The binder covers a largely helical face of a ribosomal subunit interface protein from Pseudobdellovibrionaceae, where hydrophobic side chains lie among charged ones, and reaches the protein's N-terminal loop. All structures and changes in binding described here are computed, with none measured.

Target sequence: MIGATEGVSMDKLQIIWGDLERTEAIESHIFERAEKILSFSPKATNLVVNLKTINNTASAGVNTFAVNVELRLPNHQDVRAEKTGEDVYRLMTDAQHAILTQVKSKKEQHLI

Starting binder sequence: SFYFKPTKEQEEQAKRIIREGKKAGLSKEDIRKLLLAFFIANGLIPEEEEDEEEREYDLLDIDLMIFHYEELL

A model of the two together, with the target as the first chain:
């Protein structure tokens, strides 16, 4: 069932908040993006979302974040994406699409 | 990126489009076009995207949907 929430277990999702403030808005956004990833990769064993702030005093008060997403797939087919920037919501969305682009490529090659 | 949350009825219709398209010998590209038109008609994907990247994300979702249902058929 593609794009539906039924039958998708979120037990595989692990969020590592780092030094980012955990809010319901960010968490809900991550859950929605992770749910889509898992819906298209039912053989995945783990999905890890790692969040951190990149502190750079040379940036004159501009916070930069990093979102790192790792999807663990059997037979050494793990995929990763890292995005950096100022908008954590956009970074997670872009990371989700980078992950799914790699999942599509692997399906085209019959690796998963 | 849009509201890719079809109702169960819309999801079943998308499955029928894939199944009937494959039965009729349509290419994956043709089935993709049919699904895009279906999702636009149902308000799940906007007819016009200001950002070409957002259309590419919609097409990625559609391609993955086709792969998923091909595994089940």

The 73-residue minibinder makes most of its contacts through helix 3. Each round tests substitutions in the binder against the reference, the best design so far.

## Round 1

Problem: Binder Ile18, in helix 1, has no steady target contact. Glu53, in helix 3, pairs with target Arg90 but lies near the like-charged Asp94. Predict the consequence of p.Ile18Thr + p.Glu53Lys for target engagement.

Solution: Probably stronger engagement, and both substitutions enter the reference. Thr18 makes no steady contact either, while Lys53 pairs with target Asp94 and lies near Arg90. This exchange of partners may explain the gain, though neither substitution is tested alone.

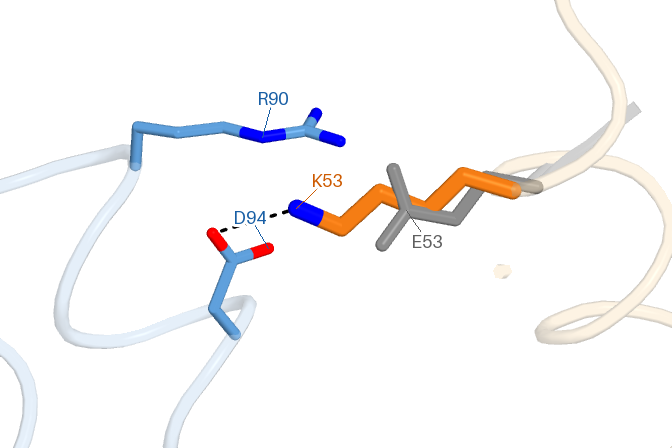
Close-up of p.Glu53Lys with target Arg90 and Asp94, showing the old side chain in gray, the new in orange and target residues in blue. Each close-up shows one of several predicted models, with close polar atoms joined by dashes; some don't hold up in repeat predictions, and the text doesn't count them.

## Round 2

Problem: Binder Phe2 grazes target Lys36, and Glu11 contacts Ile2 and Gly3. Tyr57 hydrogen-bonds to target Asp94 and rests on His97, while Leu60 lies against His97, Leu100, Thr101 and Lys104. Should p.Phe2Tyr + p.Glu11Asp + p.Tyr57Arg + p.Leu60Ile be considered a downgrade?

Solution: Yes, a predicted downgrade, so the reference stands. The binder shifts, Asp11 loses contact and Ile60 keeps only target Thr101 and Lys104. Tyr2 still grazes Lys36. Lost packing may outweigh Arg57's new salt bridge to target Asp94.

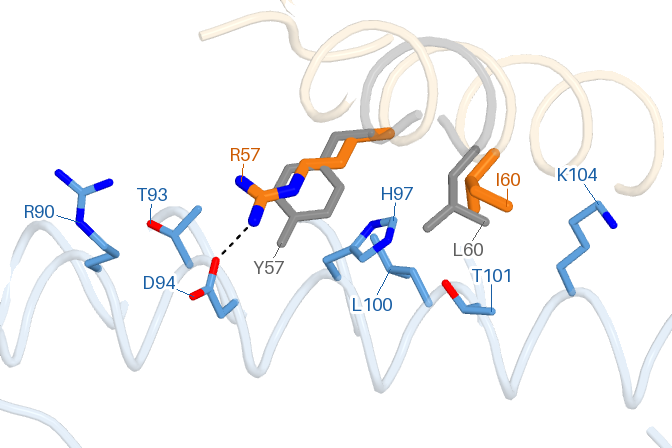
Close-up of p.Tyr57Arg + p.Leu60Ile with target Asp94, His97, Leu100, Thr101 and Lys104.

## Round 3

Problem: Binder Leu64, in helix 3, nestles against target Phe40, Leu100, Lys104 and Lys107. Does p.Leu64Phe favour binding or disfavour it?

Solution: It is predicted to disfavour it and is dropped. Phe64 also reaches target Val103, but the binder moves, separating its Phe67 from target Glu108 and its Glu71 from Lys107. The ring is probably too bulky for this hydrophobic patch.

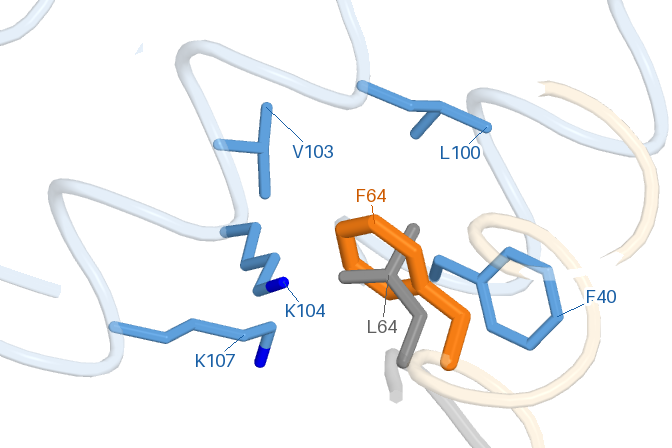
Close-up of p.Leu64Phe with target Phe40, Leu100, Val103, Lys104 and Lys107.

## Round 4

Problem: Binder Lys5, in the opening loop, leans on target Met1. Predict the consequence of p.Lys5Ser for target engagement.

Solution: Probably no change, and Lys5 stays. Ser5 has no steady partner, which suggests that the contact with target Met1 contributes little.

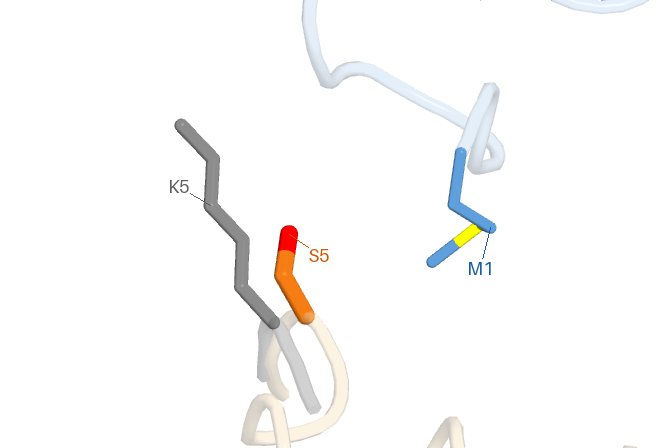
Close-up of p.Lys5Ser with target Met1.

## Round 5

Problem: Binder Glu11 touches target Ile2 and hydrogen-bonds to the Gly3 backbone. Late in helix 3, Phe67 meets target Lys107 and Glu108, His68 meets Ala4, and Leu72 has no steady partner. Is p.Glu11Leu + p.Phe67Leu + p.His68Phe + p.Leu72Glu a downgrade from the reference?

Solution: No, a predicted upgrade, and all are carried forward. Leu11 covers target Met1, Gly3 and Ala4, Leu67 adds Lys104, and Glu72 brushes Ile2. Phe68 settles among target Ile2, Phe40, Pro42 and Lys107. Better burial of nonpolar surface is a plausible reason, but the credit cannot be divided.

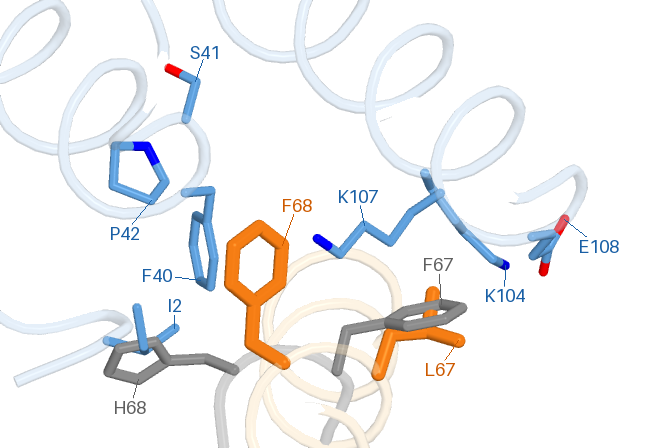
Close-up of p.Phe67Leu + p.His68Phe with target Ile2, Phe40, Pro42, Lys104, Lys107 and Glu108.

## Round 6

Problem: Binder Lys8, in helix 1, touches target Met1, and Leu64 now sits against Phe40, Leu100, Val103 and Lys104. Does p.Lys8Tyr + p.Leu64Glu favour binding or disfavour it?

Solution: It strongly disfavours predicted binding and is discarded. No reliable bound arrangement emerges. Burying a carboxylate in a hydrophobic patch is costly, which makes Glu64 the likelier cause, although Tyr8 may contribute.

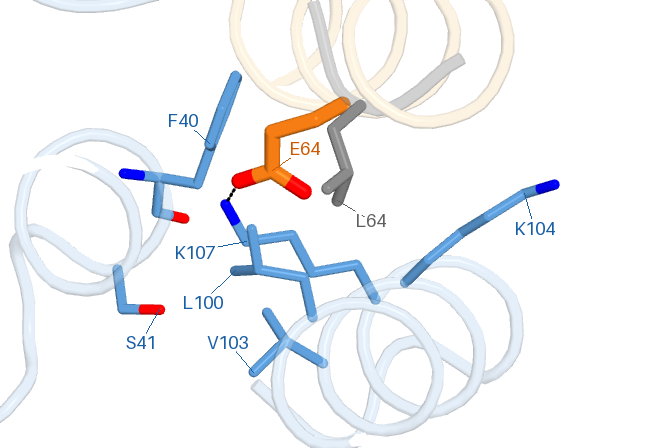
Close-up of p.Leu64Glu with target Phe40, Leu100, Val103 and Lys104.

## Round 7

Problem: Binder Ser1 grazes target His97, Leu67 contacts Lys104, Lys107 and Glu108, and Tyr69 and Glu72 brush Ile2. Predict the consequence of p.Ser1Trp + p.Leu67Trp + p.Tyr69Thr + p.Glu72Tyr for target engagement.

Solution: Probably much weaker engagement, so the reference stands. The binder cannot be placed with confidence. The added rings might crowd the interface, but there are no dependable contacts to confirm this.

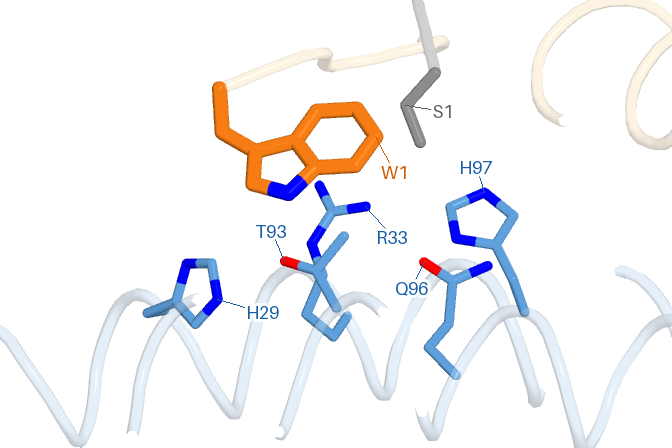
Close-up of p.Ser1Trp, laid onto the reference's pose, with target Arg33, Thr93, Gln96 and His97.

## Round 8

Problem: Binder Phe2 grazes target Lys36, Lys8 touches Met1, and Asp61 forms a salt bridge with Lys36. Phe68 lies among target Ile2, Phe40, Pro42 and Lys107. Would p.Phe2Glu + p.Lys8Asn + p.Asp61His + p.Phe68Trp be a downgrade?

Solution: No, essentially a lateral move in the prediction, and it is not adopted. Glu2 loses contact and Asn8 only skims the target's N-terminal loop. His61 trades the salt bridge for packing against target Lys36, Phe40 and His97, while Trp68 adds a hydrogen bond to the Phe40 backbone. Gains and losses may cancel.

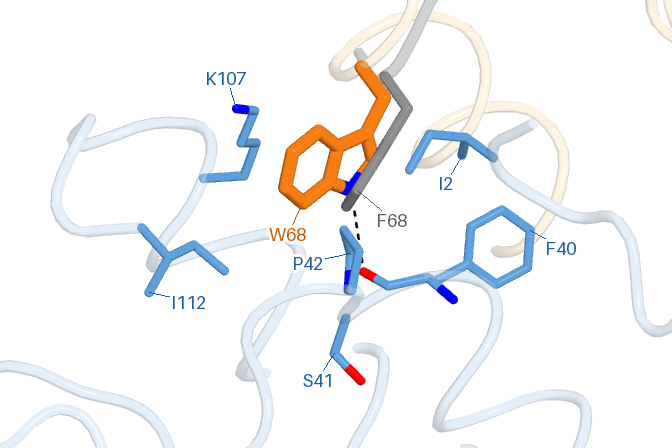
Close-up of p.Phe68Trp with target Ile2, Phe40, Pro42 and Lys107.

## Round 9

Problem: Binder Asp61, in helix 3, lies against target Lys36 and pairs with its charge. Does p.Asp61Glu favour binding or disfavour it?

Solution: It is predicted to favour it, and Glu61 joins the reference. The salt bridge survives, and hydrogen bonds form to target Gln96 and His97. The extra methylene probably lets the same charge reach more partners.

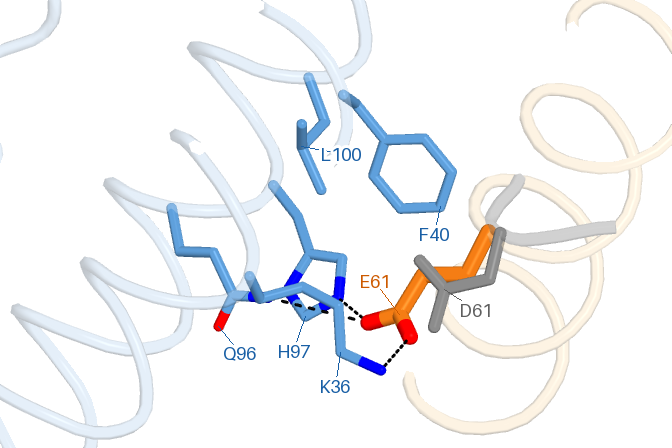
Close-up of p.Asp61Glu with target Lys36, Gln96 and His97.

## Round 10

Problem: Binder Tyr57 rests on target Thr93, Asp94 and His97, hydrogen-bonding to Asp94, and Leu67 touches Glu108. Predict the consequence of p.Tyr57Leu + p.Leu67Tyr for target engagement.

Solution: Probably much weaker engagement, and neither is kept. Tyr67 gains a hydrogen bond to target Glu108, but Leu57 touches only Gln96 and His97, and nearby salt bridges rearrange. Losing the hydroxyl's bond to target Asp94 may be costly, though a large ring at binder position 67 could also be responsible.

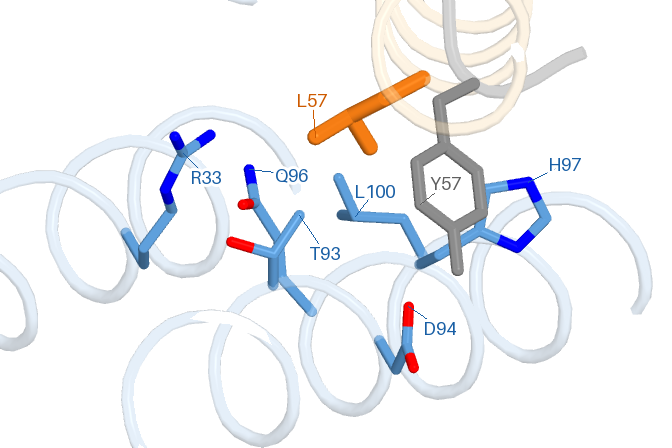
Close-up of p.Tyr57Leu with target Thr93, Asp94, Gln96 and His97.

## Round 11

Problem: Binder Asp63, in helix 3, forms a salt bridge with target Lys104, while Glu72 has no steady partner. Should p.Asp63Glu + p.Glu72Asn count as a downgrade?

Solution: Yes, a predicted downgrade, so the reference stands. Glu63 keeps the bridge and Asn72 stays unengaged, so their contacts do not explain the result. Elsewhere, binder Phe68 loses touch with target Lys107.

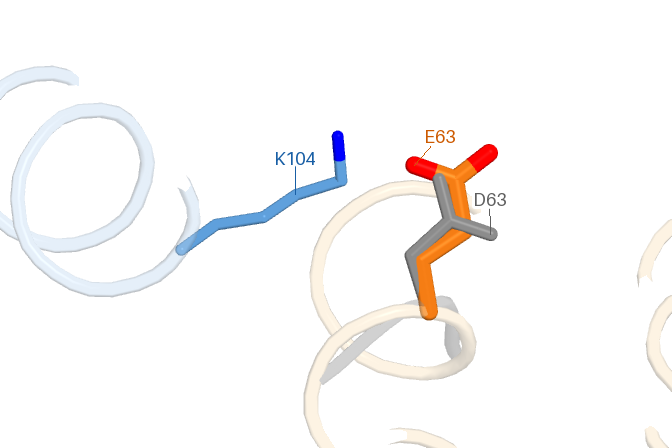
Close-up of p.Asp63Glu with target Lys104.

## Round 12

Problem: Binder Leu60, in helix 3, spans target His97, Leu100, Thr101 and Lys104. Does p.Leu60Met favour binding or disfavour it?

Solution: It is expected to disfavour it, and Leu60 stays. Met60 retains only target His97 and Leu100. The flexible, unbranched chain may fit this surface less well, though lost contacts alone need not be the cause.

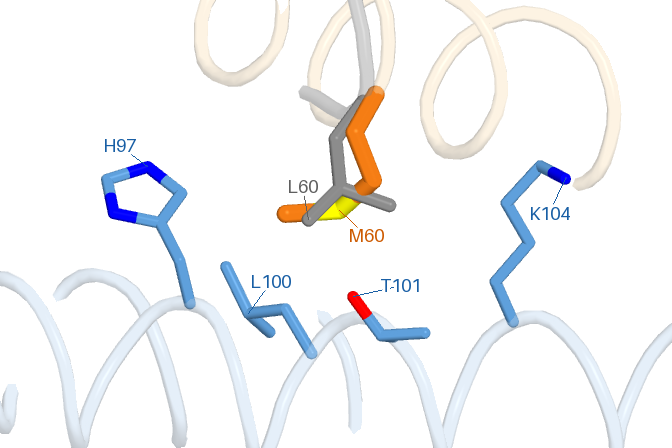
Close-up of p.Leu60Met with target His97, Leu100, Thr101 and Lys104.

## Round 13

Problem: Binder Met65, in helix 3, lies against target Phe40. Predict the consequence of p.Met65Gln for target engagement.

Solution: Probably weaker engagement, so Met65 remains. Gln65 touches the same ring, but its polar amide is presumably a poorer partner for it than methionine's nonpolar thioether.

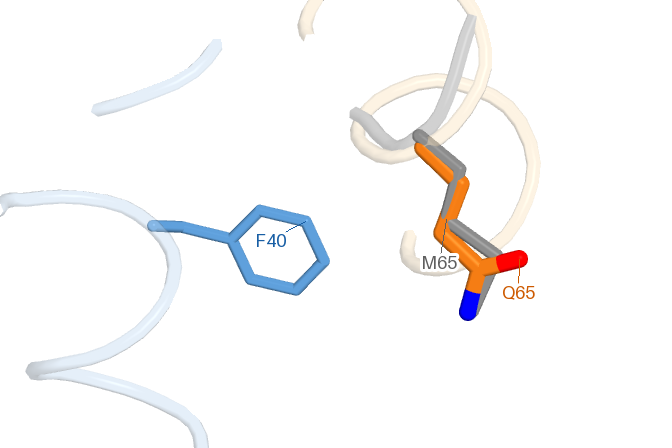
Close-up of p.Met65Gln with target Phe40.

## Round 14

Problem: Binder Lys8 currently has no steady target contact. We would like to know whether p.Lys8Arg is a downgrade from the reference.

Solution: No, it is modelled as a lateral move and is not retained. Arg8 merely brushes target Met1 and Glu6, so exchanging positive side chains at this edge seems to matter little.

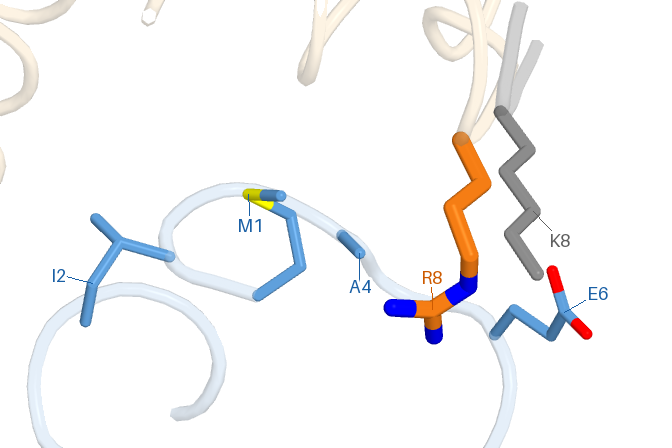
Close-up of p.Lys8Arg with target Met1 and Glu6.

## Round 15

Problem: Binder Lys5 now pairs with target Glu35, Lys8 is unengaged, Asp63 pairs with Lys104, and Leu67 touches Glu108. Does p.Lys5Glu + p.Lys8Leu + p.Asp63Gln + p.Leu67His favour binding or disfavour it?

Solution: It strongly disfavours predicted binding and is set aside. Glu5 and Leu8 make no steady contact, Gln63 touches target Lys104 without a salt bridge, and His67 moves to Lys107. Binder Phe68 also leaves target Phe40 and Lys107. Lost charge pairing and looser packing probably combine.

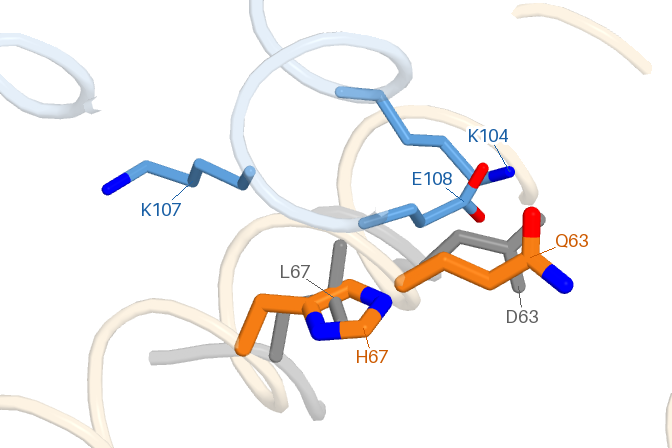
Close-up of p.Asp63Gln + p.Leu67His with target Lys104, Lys107 and Glu108.

## Round 16

Problem: Binder Leu60 still contacts target His97, Leu100, Thr101 and Lys104. Predict the consequence of p.Leu60Val for target engagement.

Solution: Probably no change, and Leu60 is retained. Val60 touches only target Leu100, yet is tolerated where methionine is not. The extent of contact therefore cannot explain the results here, and side-chain shape may matter more.

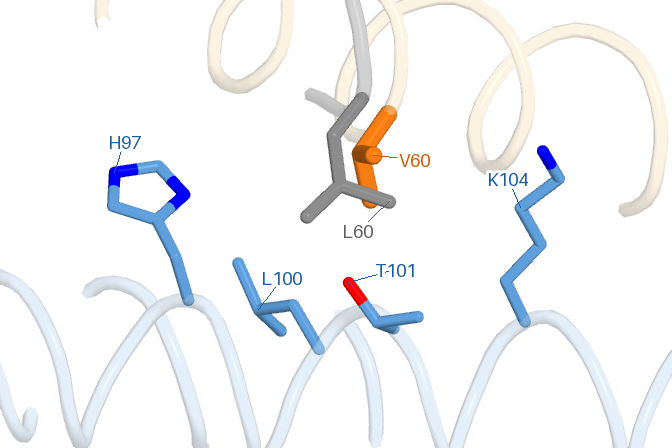
Close-up of p.Leu60Val with target His97, Leu100, Thr101 and Lys104.

## Round 17

Problem: From its loop, binder Lys5 forms a salt bridge with target Glu35. Should p.Lys5Asn be considered a downgrade?

Solution: No, a predicted upgrade, and it becomes the reference. Asn5 lies against target Thr5 and hydrogen-bonds to it, while binder Lys8 gains contact with target Glu6, and Leu11 with Gly3. Since serine brings no gain in an earlier reference, the benefit probably comes from the amide's bond rather than from removing lysine.

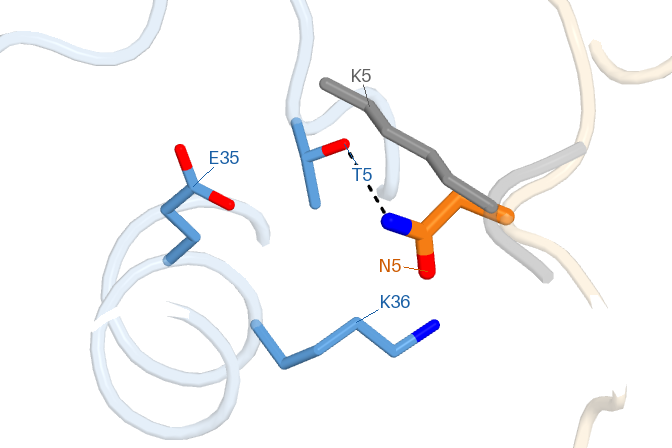
Close-up of p.Lys5Asn with target Thr5, Glu35 and Lys36.

## What the target wants

The best design carries p.Lys5Asn + p.Glu11Leu + p.Ile18Thr + p.Glu53Lys + p.Asp61Glu + p.Phe67Leu + p.His68Phe + p.Leu72Glu. It is predicted to bind far better than the starting design, with a confidently modelled interface.

Final binder sequence: SFYFNPTKEQLEQAKRITREGKKAGLSKEDIRKLLLAFFIANGLIPEEEEDEKEREYDLLEIDLMILFYEEEL

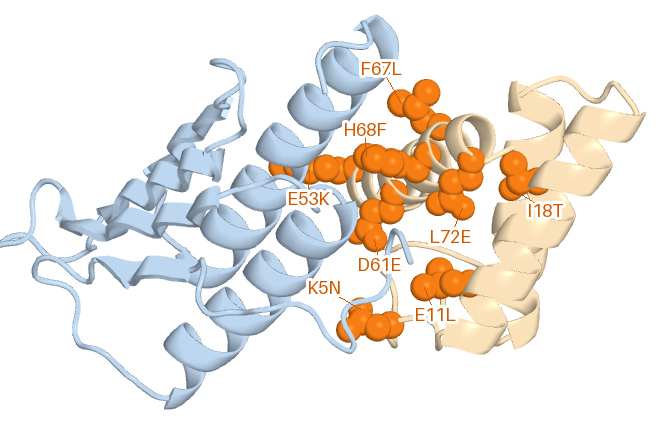
The final complex, with the target pale blue, the binder pale orange and side chains that differ from the start as orange spheres.

The predictions favour a nonpolar core on binder helix 3, with Leu60, Leu64 and Met65 covering the patch around target Phe40 and Leu100. Valine is tolerated at position 60. Binder Leu67 and Phe68 extend this surface towards target Lys107 and Ile2, although their support comes from a combined change.

Around the core, the favoured design matches polar partners: binder Lys53 with target Asp94, Glu54 with Arg90, Tyr57 with Asp94, Glu61 with Lys36 and His97, Asp63 with Lys104, and Glu71 with Lys107. Binder Asn5 and Leu11 hold the target's N-terminal loop through a hydrogen bond and nonpolar packing, respectively.

The predictions argue against phenylalanine at binder position 64, methionine at 60 and glutamine at 65. On the weaker evidence of combined substitutions, they also discourage a charge at 64, replacing Tyr57 or Asp63, and tryptophan, tyrosine or histidine at 67.